# Two helices against a pre-16S rRNA nuclease: a residue-by-residue walk-through

The target is the putative pre-16S rRNA nuclease from Pseudomonadota, and the binder is a 74-residue minibinder. Structures and outcomes here are all computed, not measured: each verdict on binding is a prediction that rests on a modelled interface.

Target sequence: MKLVMPETFLAFDFGTKYIGIAVGQAITQTATPLITLKARQGIPQWDQVQKIITEWEPHGLVVGLALQPDGSDSATSLKARQFGDSLRKRFKLPVHFVEERLTSVAASHILKQQHHYSKDTDSDAMAAAIILESFLNRTKEFSLHATPQSTV

Starting binder sequence: SMLKLIAYLIYEYAKLAYKFAKNYFKLKKEGASEEMIEAQLKGIIANAEAAIEYMKEYEEEKKRREEEGGGEED

The predicted pose of the binder on its target:
Amino acid sequence: MKLVMPETFLAFDFGTKYIGIAVGQAITQTATPLITLKARQGIPQWDQVQKIITEWEPHGLVVGLALQPDGSDSATSLKARQFGDSLRKRFKLPVHFVEERLTSVAASHILKQQHHYSKDTDSDAMAAAIILESFLNRTKEFSLHATPQSTV
Amino acid sequence: SMLKLIAYLIYEYAKLAYKFAKNYFKLKKEGASEEMIEAQLKGIIANAEAAIEYMKEYEEEKKRREEEGGGEED
């Protein structure tokens, strides 16, 4: 018999004007979009972020990075790293980064399939869900490969 | 105890399902897209199913302990 504690994660699709948020659990391997927050130059209203964290009690946080094709940082991904640092410092939770280019094709595909009736910002929350699914899948795949990682 | 830990897990997953149900109605009130609203149902179902699976494990562990004569205690 195996006991698996719920490991709830919040993921953030970082943007300078909007930050999409999703929640998911490692055991369910699913992610659900929650909400999109407005941001001013990548800075959200932190009391709104605190309310979400208090409500969902995540064990870890995930931030998407919009890297350039060669894997280097973009202007946006540098700000996403700063946002991730702020999350870690303010909430004392682990922060994980997920490269957007691994999720960008999936996000584009989903956005193409969406009705344009949705609010301007629904796509950001759905992109956060894709980021989180990628993280949950990589965490499982990374755990399976972690033994080779530990040899480095 | 093992039974108390399993009961705690049942409760934790049931709480998560309830949080998704709350968000479902919040999104409906705010006029969110149908896709956003429907996504909450998947969160409800996944966590409720996890709680049900631990309910089955609770009953199996309880049965095992009864068959073992109460097992070891401090």

The binder lays two helices, joined by a short loop, across the target. Helix 1 begins over the target's first residues, where binder M2, I6 and L9 pack on target L3. It ends near target E55 and W56, where binder K19 makes a hydrogen bond and a salt bridge and F20 packs on the W56 ring. The loop places S33 beside target D122. Helix 2 then runs back: M36 packs on target P33, Q40 hydrogen-bonds to the backbone of P33, N47 hydrogen-bonds to Q25, and Y54 and E57 return to the target's first residues.

Each step mutates the best design so far, and the mutations are kept only if the result is predicted to be better.

## L9M and Q40I

L9, on helix 1, packs on target L3 and M5. Q40, on helix 2, uses its side chain to hydrogen-bond to the backbone of P33. The double variant is thought to leave this binder less able to bind the target, so the starting design stays the best so far. M9 keeps its contacts and adds V4, but I40 only packs on T32. A likely reason is that isoleucine's hydrocarbon side chain cannot replace glutamine's hydrogen bond, though the two mutations were not separated.

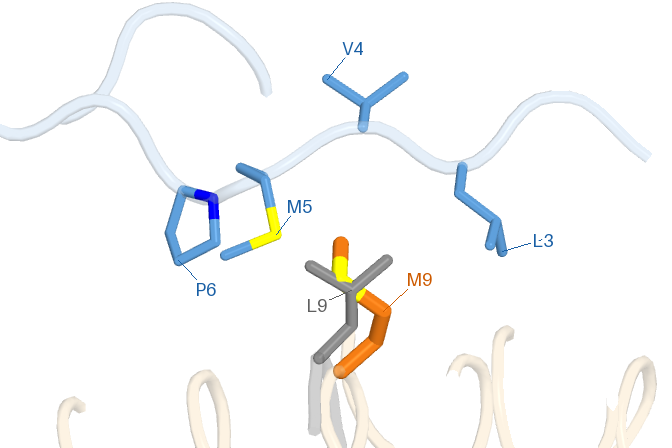
Close-up of L9M near target L3, V4, M5 and P6, with the old side chain gray, the new one orange and the target's residues blue. In every panel, a dashed line is a polar contact in that particular model; a bond that most other predictions lack is treated as absent in the text.

## K19V and E35N

K19, late in helix 1, hydrogen-bonds to the backbone of target E55, packs on W56 and forms a salt bridge with E57. E35, at the start of helix 2, packs on M126. With both mutated, the binder's predicted affinity falls, and the starting design is retained. V19 still packs on E55 and W56, while N35 now touches Y117. Valine has no charge to offer E57, which may account for part of the loss.

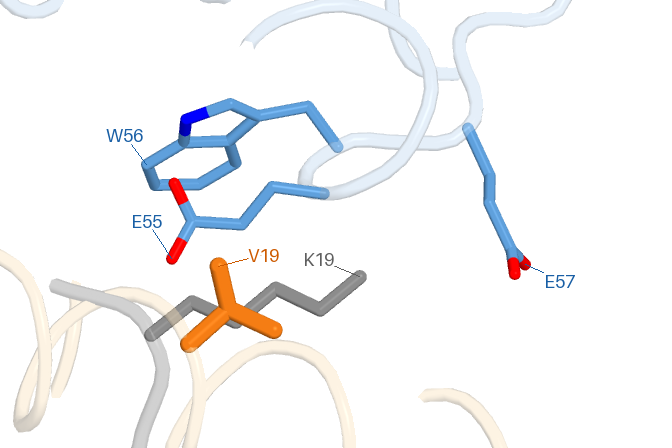
Close-up of K19V near target E55, W56 and E57.

## L5I and E57A

L5, on helix 1, packs on target L3; E57, near the end of the helix 2 contacts, packs on M1. The predicted effect of this pair on binding is neutral, and neither mutation is carried forward. I5 still meets L3 and A57 still meets M1. With both contacts preserved, a flat result is unsurprising.

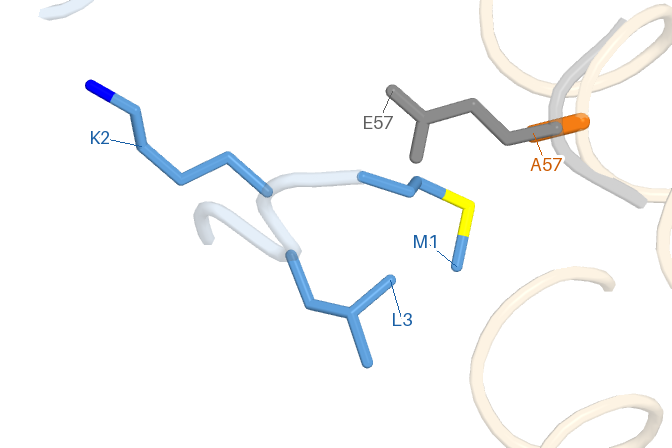
Close-up of E57A near target M1, K2 and L3.

## E35K

Here E35, which packs on target M126, changes alone, and its charge flips from negative to positive. The binder bearing E35K is predicted to perform about like the best design so far, which remains unchanged. K35 packs on M126 just as E35 did. Methionine is uncharged, so the sign of the charge opposite it probably matters little.

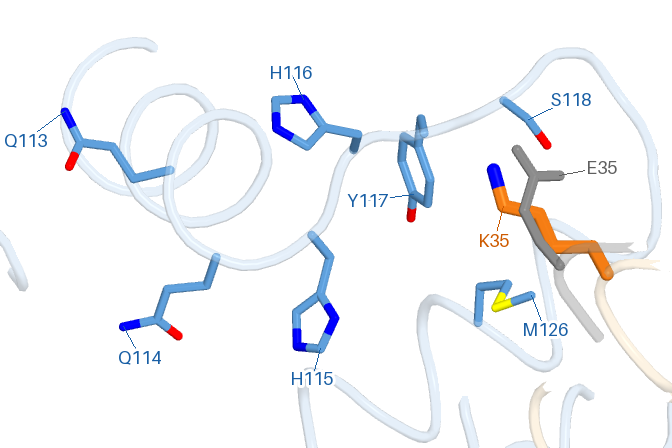
Close-up of E35K near target Q113, Q114, H115, H116, Y117, S118 and M126.

## Y13V and L27M

Y13, midway along helix 1, hydrogen-bonds to the backbone of target V4 and packs on P6 and I27. L27, near the helix's end, only grazes L34. The double variant is thought to leave this binder better able to bind the target, and both mutations are carried forward. On paper V13 does less, keeping only I27, and M27 still grazes L34. Nearby, though, L9 now packs on P6 and Y54 on I27, while Y8 loses M5 and M36 loses A125 and M126. Perhaps the smaller valine leaves room for its neighbors, but the contacts do not settle it.

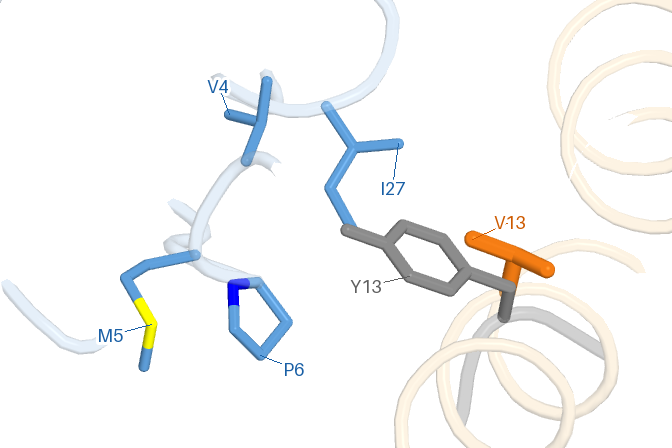
Close-up of Y13V near target V4, M5, P6 and I27.

## K22S, M36E, Y54A and E57D

Four positions change at once. On helix 1, K22 grazes target E55. On helix 2, M36 packs on P33, L34 and D122, Y54 on I27, and E57 on M1. With these mutations the binder's predicted affinity falls steeply, and the Y13V and L27M design remains the best so far. The model no longer places the binder with confidence, so there are no new contacts to read. One plausible contributor is M36E, which sets a negative charge beside the negative D122.

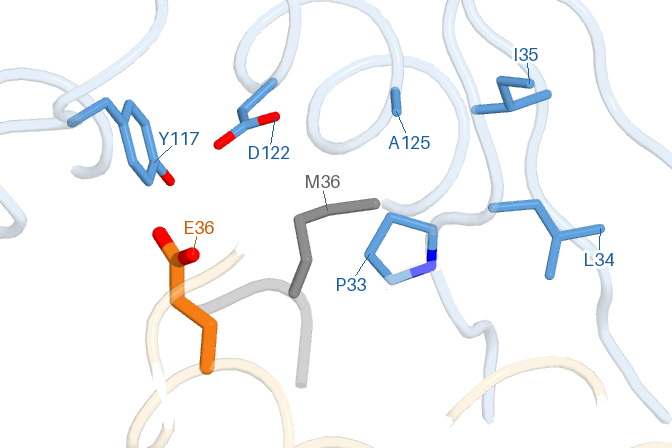
Close-up of M36E, laid onto the earlier design's pose, near target P33, L34, I35, Y117, D122 and A125.

## L16I and M36Q

L16, on helix 1, packs on target Q25, and M36 again covers P33, L34 and D122. The predicted effect of this pair on binding is strongly detrimental, and the best design so far stands. Again the computed pose is unreliable. Glutamine is more polar than methionine and may suit the surface of P33 and L34 less well, but L16I could share the blame.

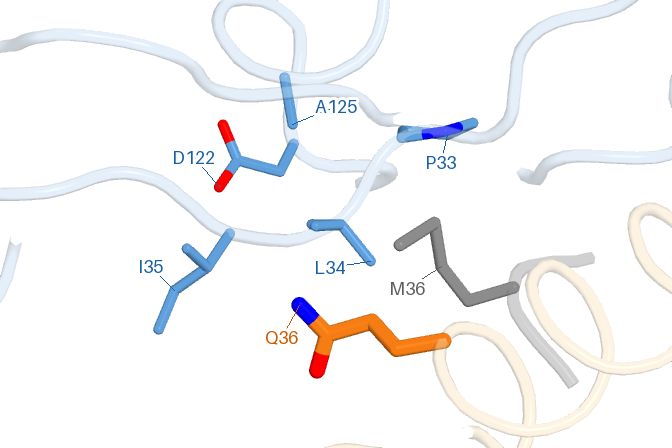
Close-up of M36Q near target P33, L34, I35, D122 and A125.

## N47Y and E57K

N47, in the middle of helix 2, hydrogen-bonds to target Q25, and E57 packs on M1. The binder bearing both mutations is predicted to fall far short of the best design so far, which is kept. Y47 packs on Q25 and T28 but loses the hydrogen bond, while K57 still packs on M1. Tyrosine's bulk may be a poor trade for asparagine's small polar group here.

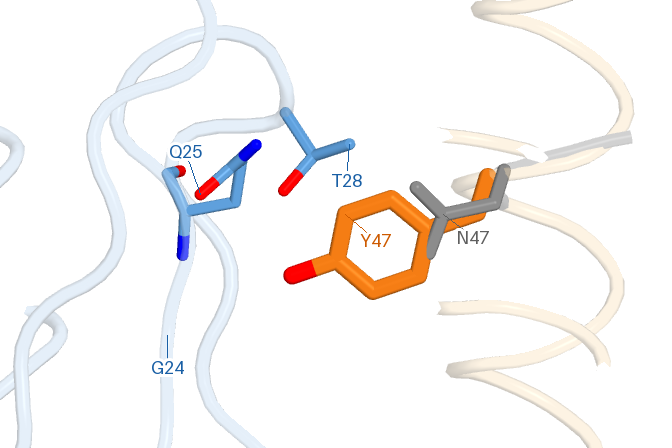
Close-up of N47Y near target G24, Q25 and T28.

## L5E

L5 packs on target L3, and this single mutation gives it a negative charge. The L5E variant is thought to leave this binder better able to bind the target, so E5 joins V13 and M27 in the best design so far. E5 still packs on L3, and N23, further along helix 1, gains a contact with W56. These contacts are too similar to explain the gain.

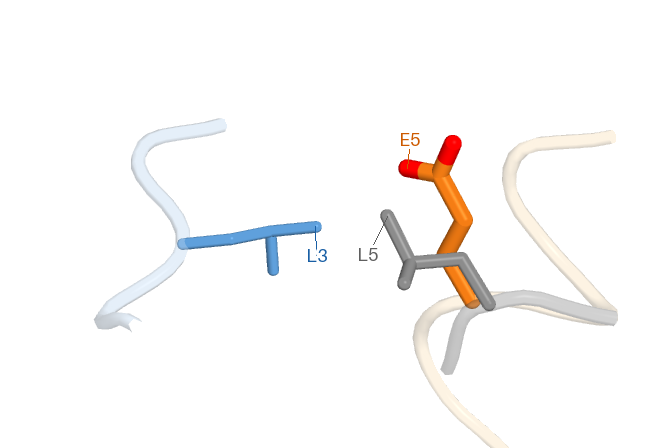
Close-up of L5E near target L3.

## M36Y

M36 still packs on target P33, L34 and D122, and now it alone changes. With M36Y, the binder's predicted affinity drops sharply, and the best design so far is unchanged. No dependable pose results. The mutation is isolated, so the loss belongs to it; a rigid aromatic ring may not fit where flexible methionine does.

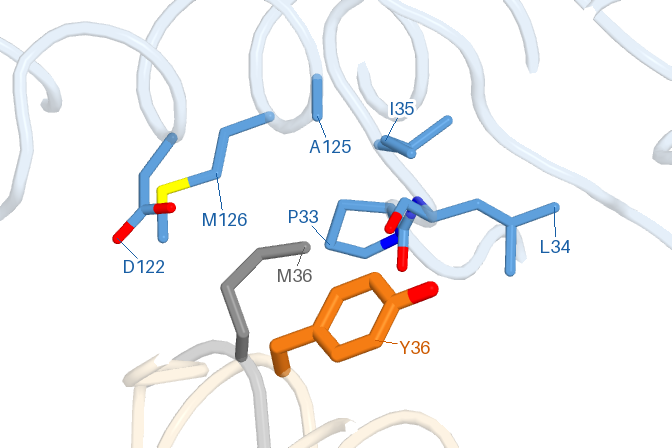
Close-up of M36Y, laid onto the earlier design's pose, near target P33, L34, I35, D122, A125 and M126.

## Q40Y

Q40 still holds the backbone of target P33 through its side chain. The predicted effect of Q40Y on binding is severely detrimental, and Q40 stays. Y40 packs on T32 instead, and the contacts of V13 with I27 and A39 with P33 disappear, although Y58 gains L3 and E61 gains M1. Losing the hydrogen bond to a larger ring is the likely problem.

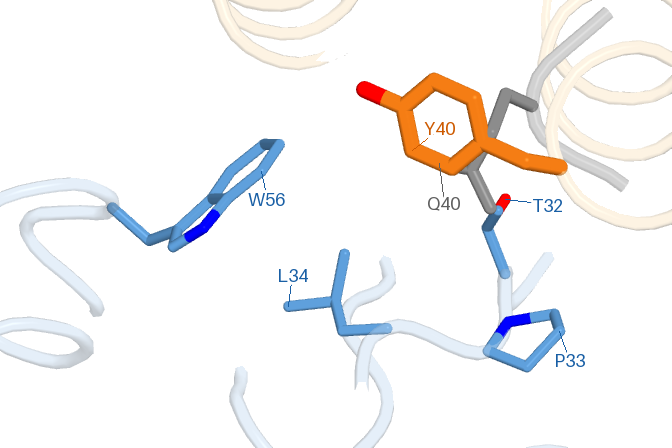
Close-up of Q40Y near target T32, P33, L34 and W56.

## F20Y, A50I, Y54Q and K56E

F20, on helix 1, packs on target V23, T32 and W56. On helix 2, A50 grazes I27 and T28, Y54 packs on I27, and K56 has no steady contact. The binder bearing all four mutations is predicted to outperform the best design so far, and all four are carried forward. Y20 keeps its packing and adds Q25, including a hydrogen bond. I50 packs firmly on I27 and T28, and Q54 packs on L3 and V4 while hydrogen-bonding to the backbone of V4. E56 still touches nothing steadily. Added polar and greasy contacts plausibly help, but no single mutation can claim the gain.

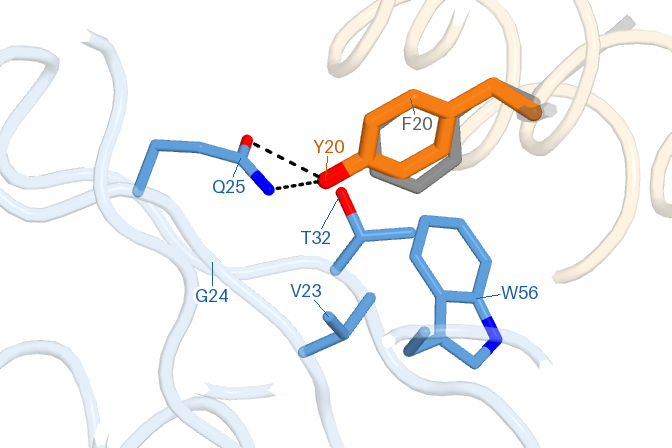
Close-up of F20Y near target V23, G24, Q25, T32 and W56.

## L9Q, E35R, A39I and E57K

L9 packs on target L3 and M5, and E35 grazes M126. A39 packs on P33 and hydrogen-bonds to T32 through its own backbone, and E57 packs on M1. This quadruple variant is thought to leave the binder far less able to bind the target, so nothing is kept. Q9 hydrogen-bonds to the backbone of V4, R35 reaches H115, and I39 packs on T32, P33 and M126, but K57 loses its steady contact and Q54 its hydrogen bond. Polar Q9 may serve greasy L3 poorly, though any of the four could be at fault.

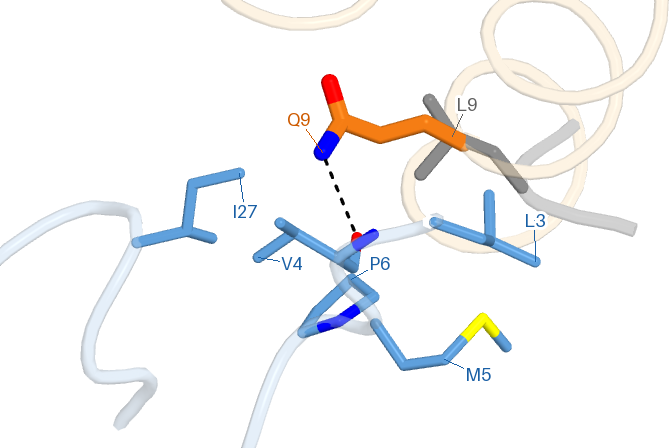
Close-up of L9Q near target L3, V4, M5, P6 and I27.

## E5L, V13Y, L16K and Y20V

All four lie on helix 1. E5 grazes target L3 and M5, V13 grazes P6, L16 packs on P6 and Q25, and Y20 packs on V23, Q25, T32 and W56 with a hydrogen bond to Q25. Together they send the binder's predicted affinity down steeply, and the best design so far holds. Y13 packs on P6 and I27, and K16 on T8 and Q25, but V20 keeps only W56. Valine lacks both the ring and the hydroxyl of tyrosine, a probable part of the loss.

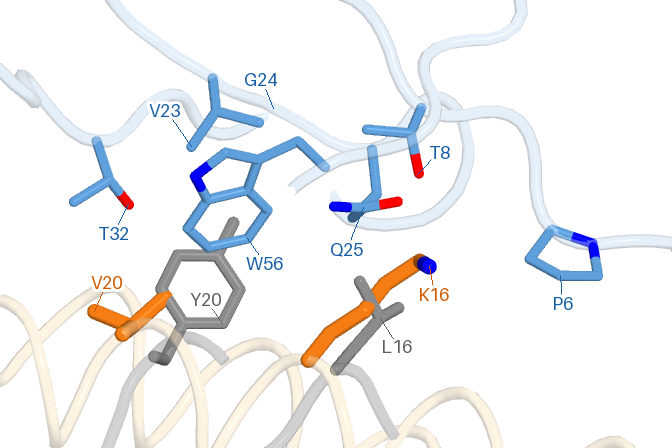
Close-up of Y20V and L16K near target P6, T8, V23, G24, Q25, T32 and W56.

## M36Y in the updated design

The same single mutation is now tried with Y20, I50, Q54 and E56 in place. M36 packs on target P33 and D122. The predicted effect on binding is again detrimental, though less drastic than before, and M36 is retained. Y36 packs on the same two residues and hydrogen-bonds to the backbone of D122, while S33 loses its hydrogen bond to D122. The new bond may simply come at the old one's expense.

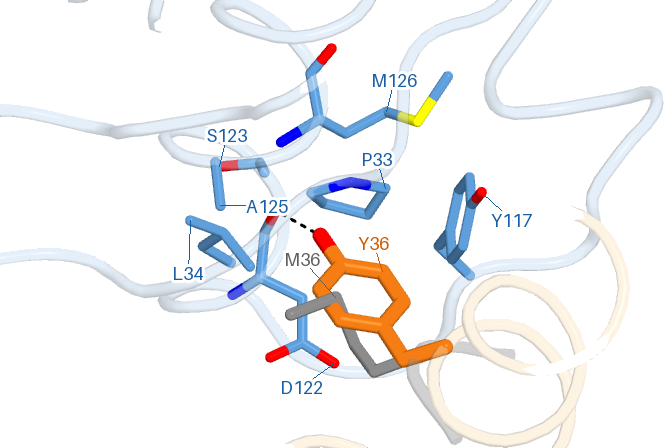
Close-up of M36Y near target P33, L34, Y117, D122, S123, A125 and M126.

## L9M, E12I, L16K and N23S

On helix 1, L9 packs on target L3 and M5, E12 on P6, and L16 on P6 and Q25, while N23 grazes L34. The binder bearing these four is predicted to do far worse than the best design so far, which stays. K16 hydrogen-bonds to T8 and to the backbone of W56, yet M9 shifts to I27, I12 only grazes P6, and Y20 loses its hydrogen bond to Q25. The new polar contacts apparently do not repay what is lost around them.

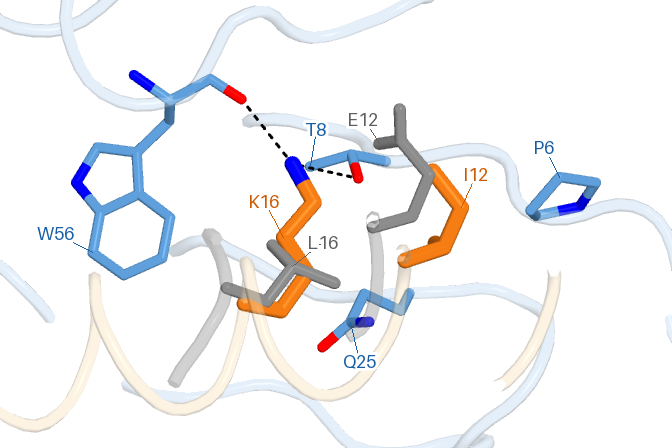
Close-up of L16K and E12I near target P6, T8, Q25 and W56.

## E5L, K19L, M27R and G43S

E5 grazes target L3 and M5. K19 hydrogen-bonds to the backbone of E55 and packs on E55 and W56, M27 packs on L34, and G43, on helix 2, grazes T32. This variant is thought to leave the binder far less able to bind the target, and none of it is kept. R27 forms a salt bridge with D122 and S43 a hydrogen bond with T32, but L19 retains only packing. Leucine's side chain cannot hydrogen-bond to E55, one likely cost among several changes.

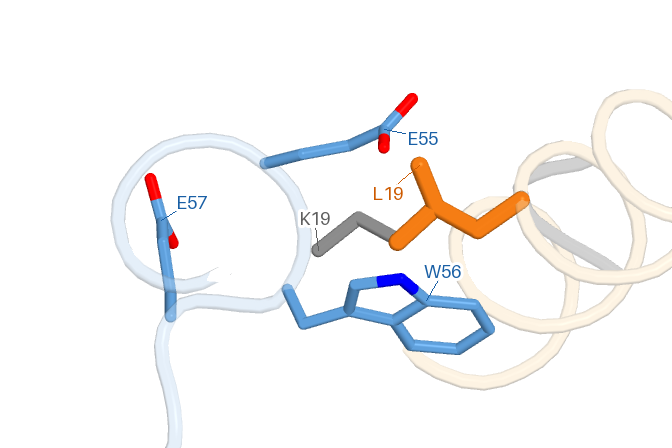
Close-up of K19L near target E55, W56 and E57.

## L16G, M36I, Q40M and E57Q

L16 packs on target P6 and Q25, M36 on P33 and D122, and E57 on M1, while Q40 hydrogen-bonds to the backbone of P33. With all four mutated, predicted affinity falls steeply, and the best design so far is unchanged. G16 grazes Q25, I36 keeps its contacts, M40 packs on T32 without the hydrogen bond, and Q57 grazes M1. Glycine has no side chain with which to cover P6, and that may contribute.

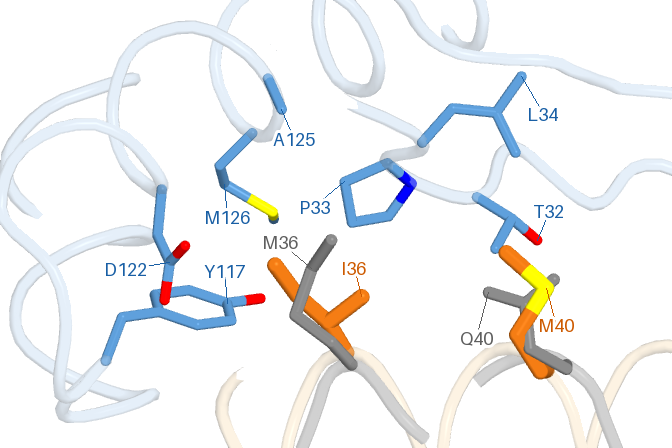
Close-up of M36I and Q40M near target T32, P33, L34, Y117, D122, A125 and M126.

## The overall best design

The best design carries L5E, Y13V, F20Y, L27M, A50I, Y54Q and K56E, and is predicted to be far better than the start.

Final binder sequence: SMLKEIAYLIYEVAKLAYKYAKNYFKMKKEGASEEMIEAQLKGIIANAEIAIEQMEEYEEEKKRREEEGGGEED

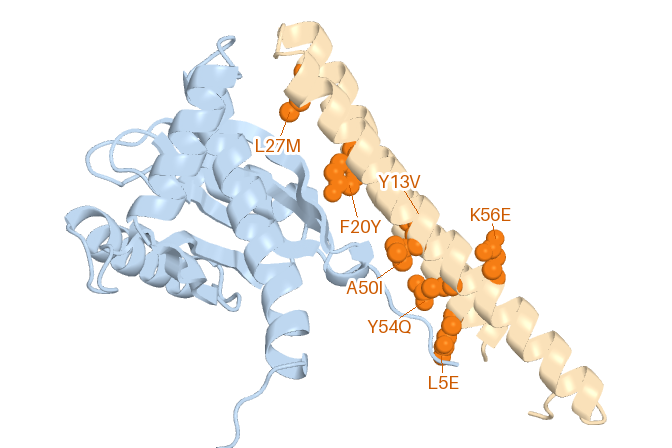
The whole final complex, with the target pale blue, the binder pale orange and the side chains that differ from the start shown as orange spheres.

## What this target wants from a binder

The predictions favor a greasy face over the target's first residues, with binder M2, I6 and L9 on L3. Methionine and glutamine at position 9 appear only in losing groups, so the case for leucine is suggestive. Position 5 is different: on its own, glutamate is favored over leucine, for reasons the contacts leave open.

Around target Q25 and W56, the favored design uses Y20 for both ring packing and a hydrogen bond, L16 for packing, and N47 for a small polar contact. K19 supplies a hydrogen bond to E55 that valine and leucine do not. Alternatives at these positions lose only in combination with other mutations, so their separate costs are unknown.

The clearest lessons lie on helix 2 near target P33. Position 36 favors methionine: tyrosine alone loses twice, and glutamate, glutamine and isoleucine lose in groups. Position 40 favors glutamine, whose side chain holds the backbone of P33: tyrosine alone loses badly, and isoleucine and methionine lose in groups. Further along, I50 and Q54 arrive in a winning group, matching greasy I27 and the exposed backbone of V4.

Position 35 looks tolerant, since lysine there changes little. What the predictions advise against is trading a hydrogen bond at P33 for bulk or grease, or assuming that a new polar contact, such as those of K16 or R27, will make up for losses elsewhere.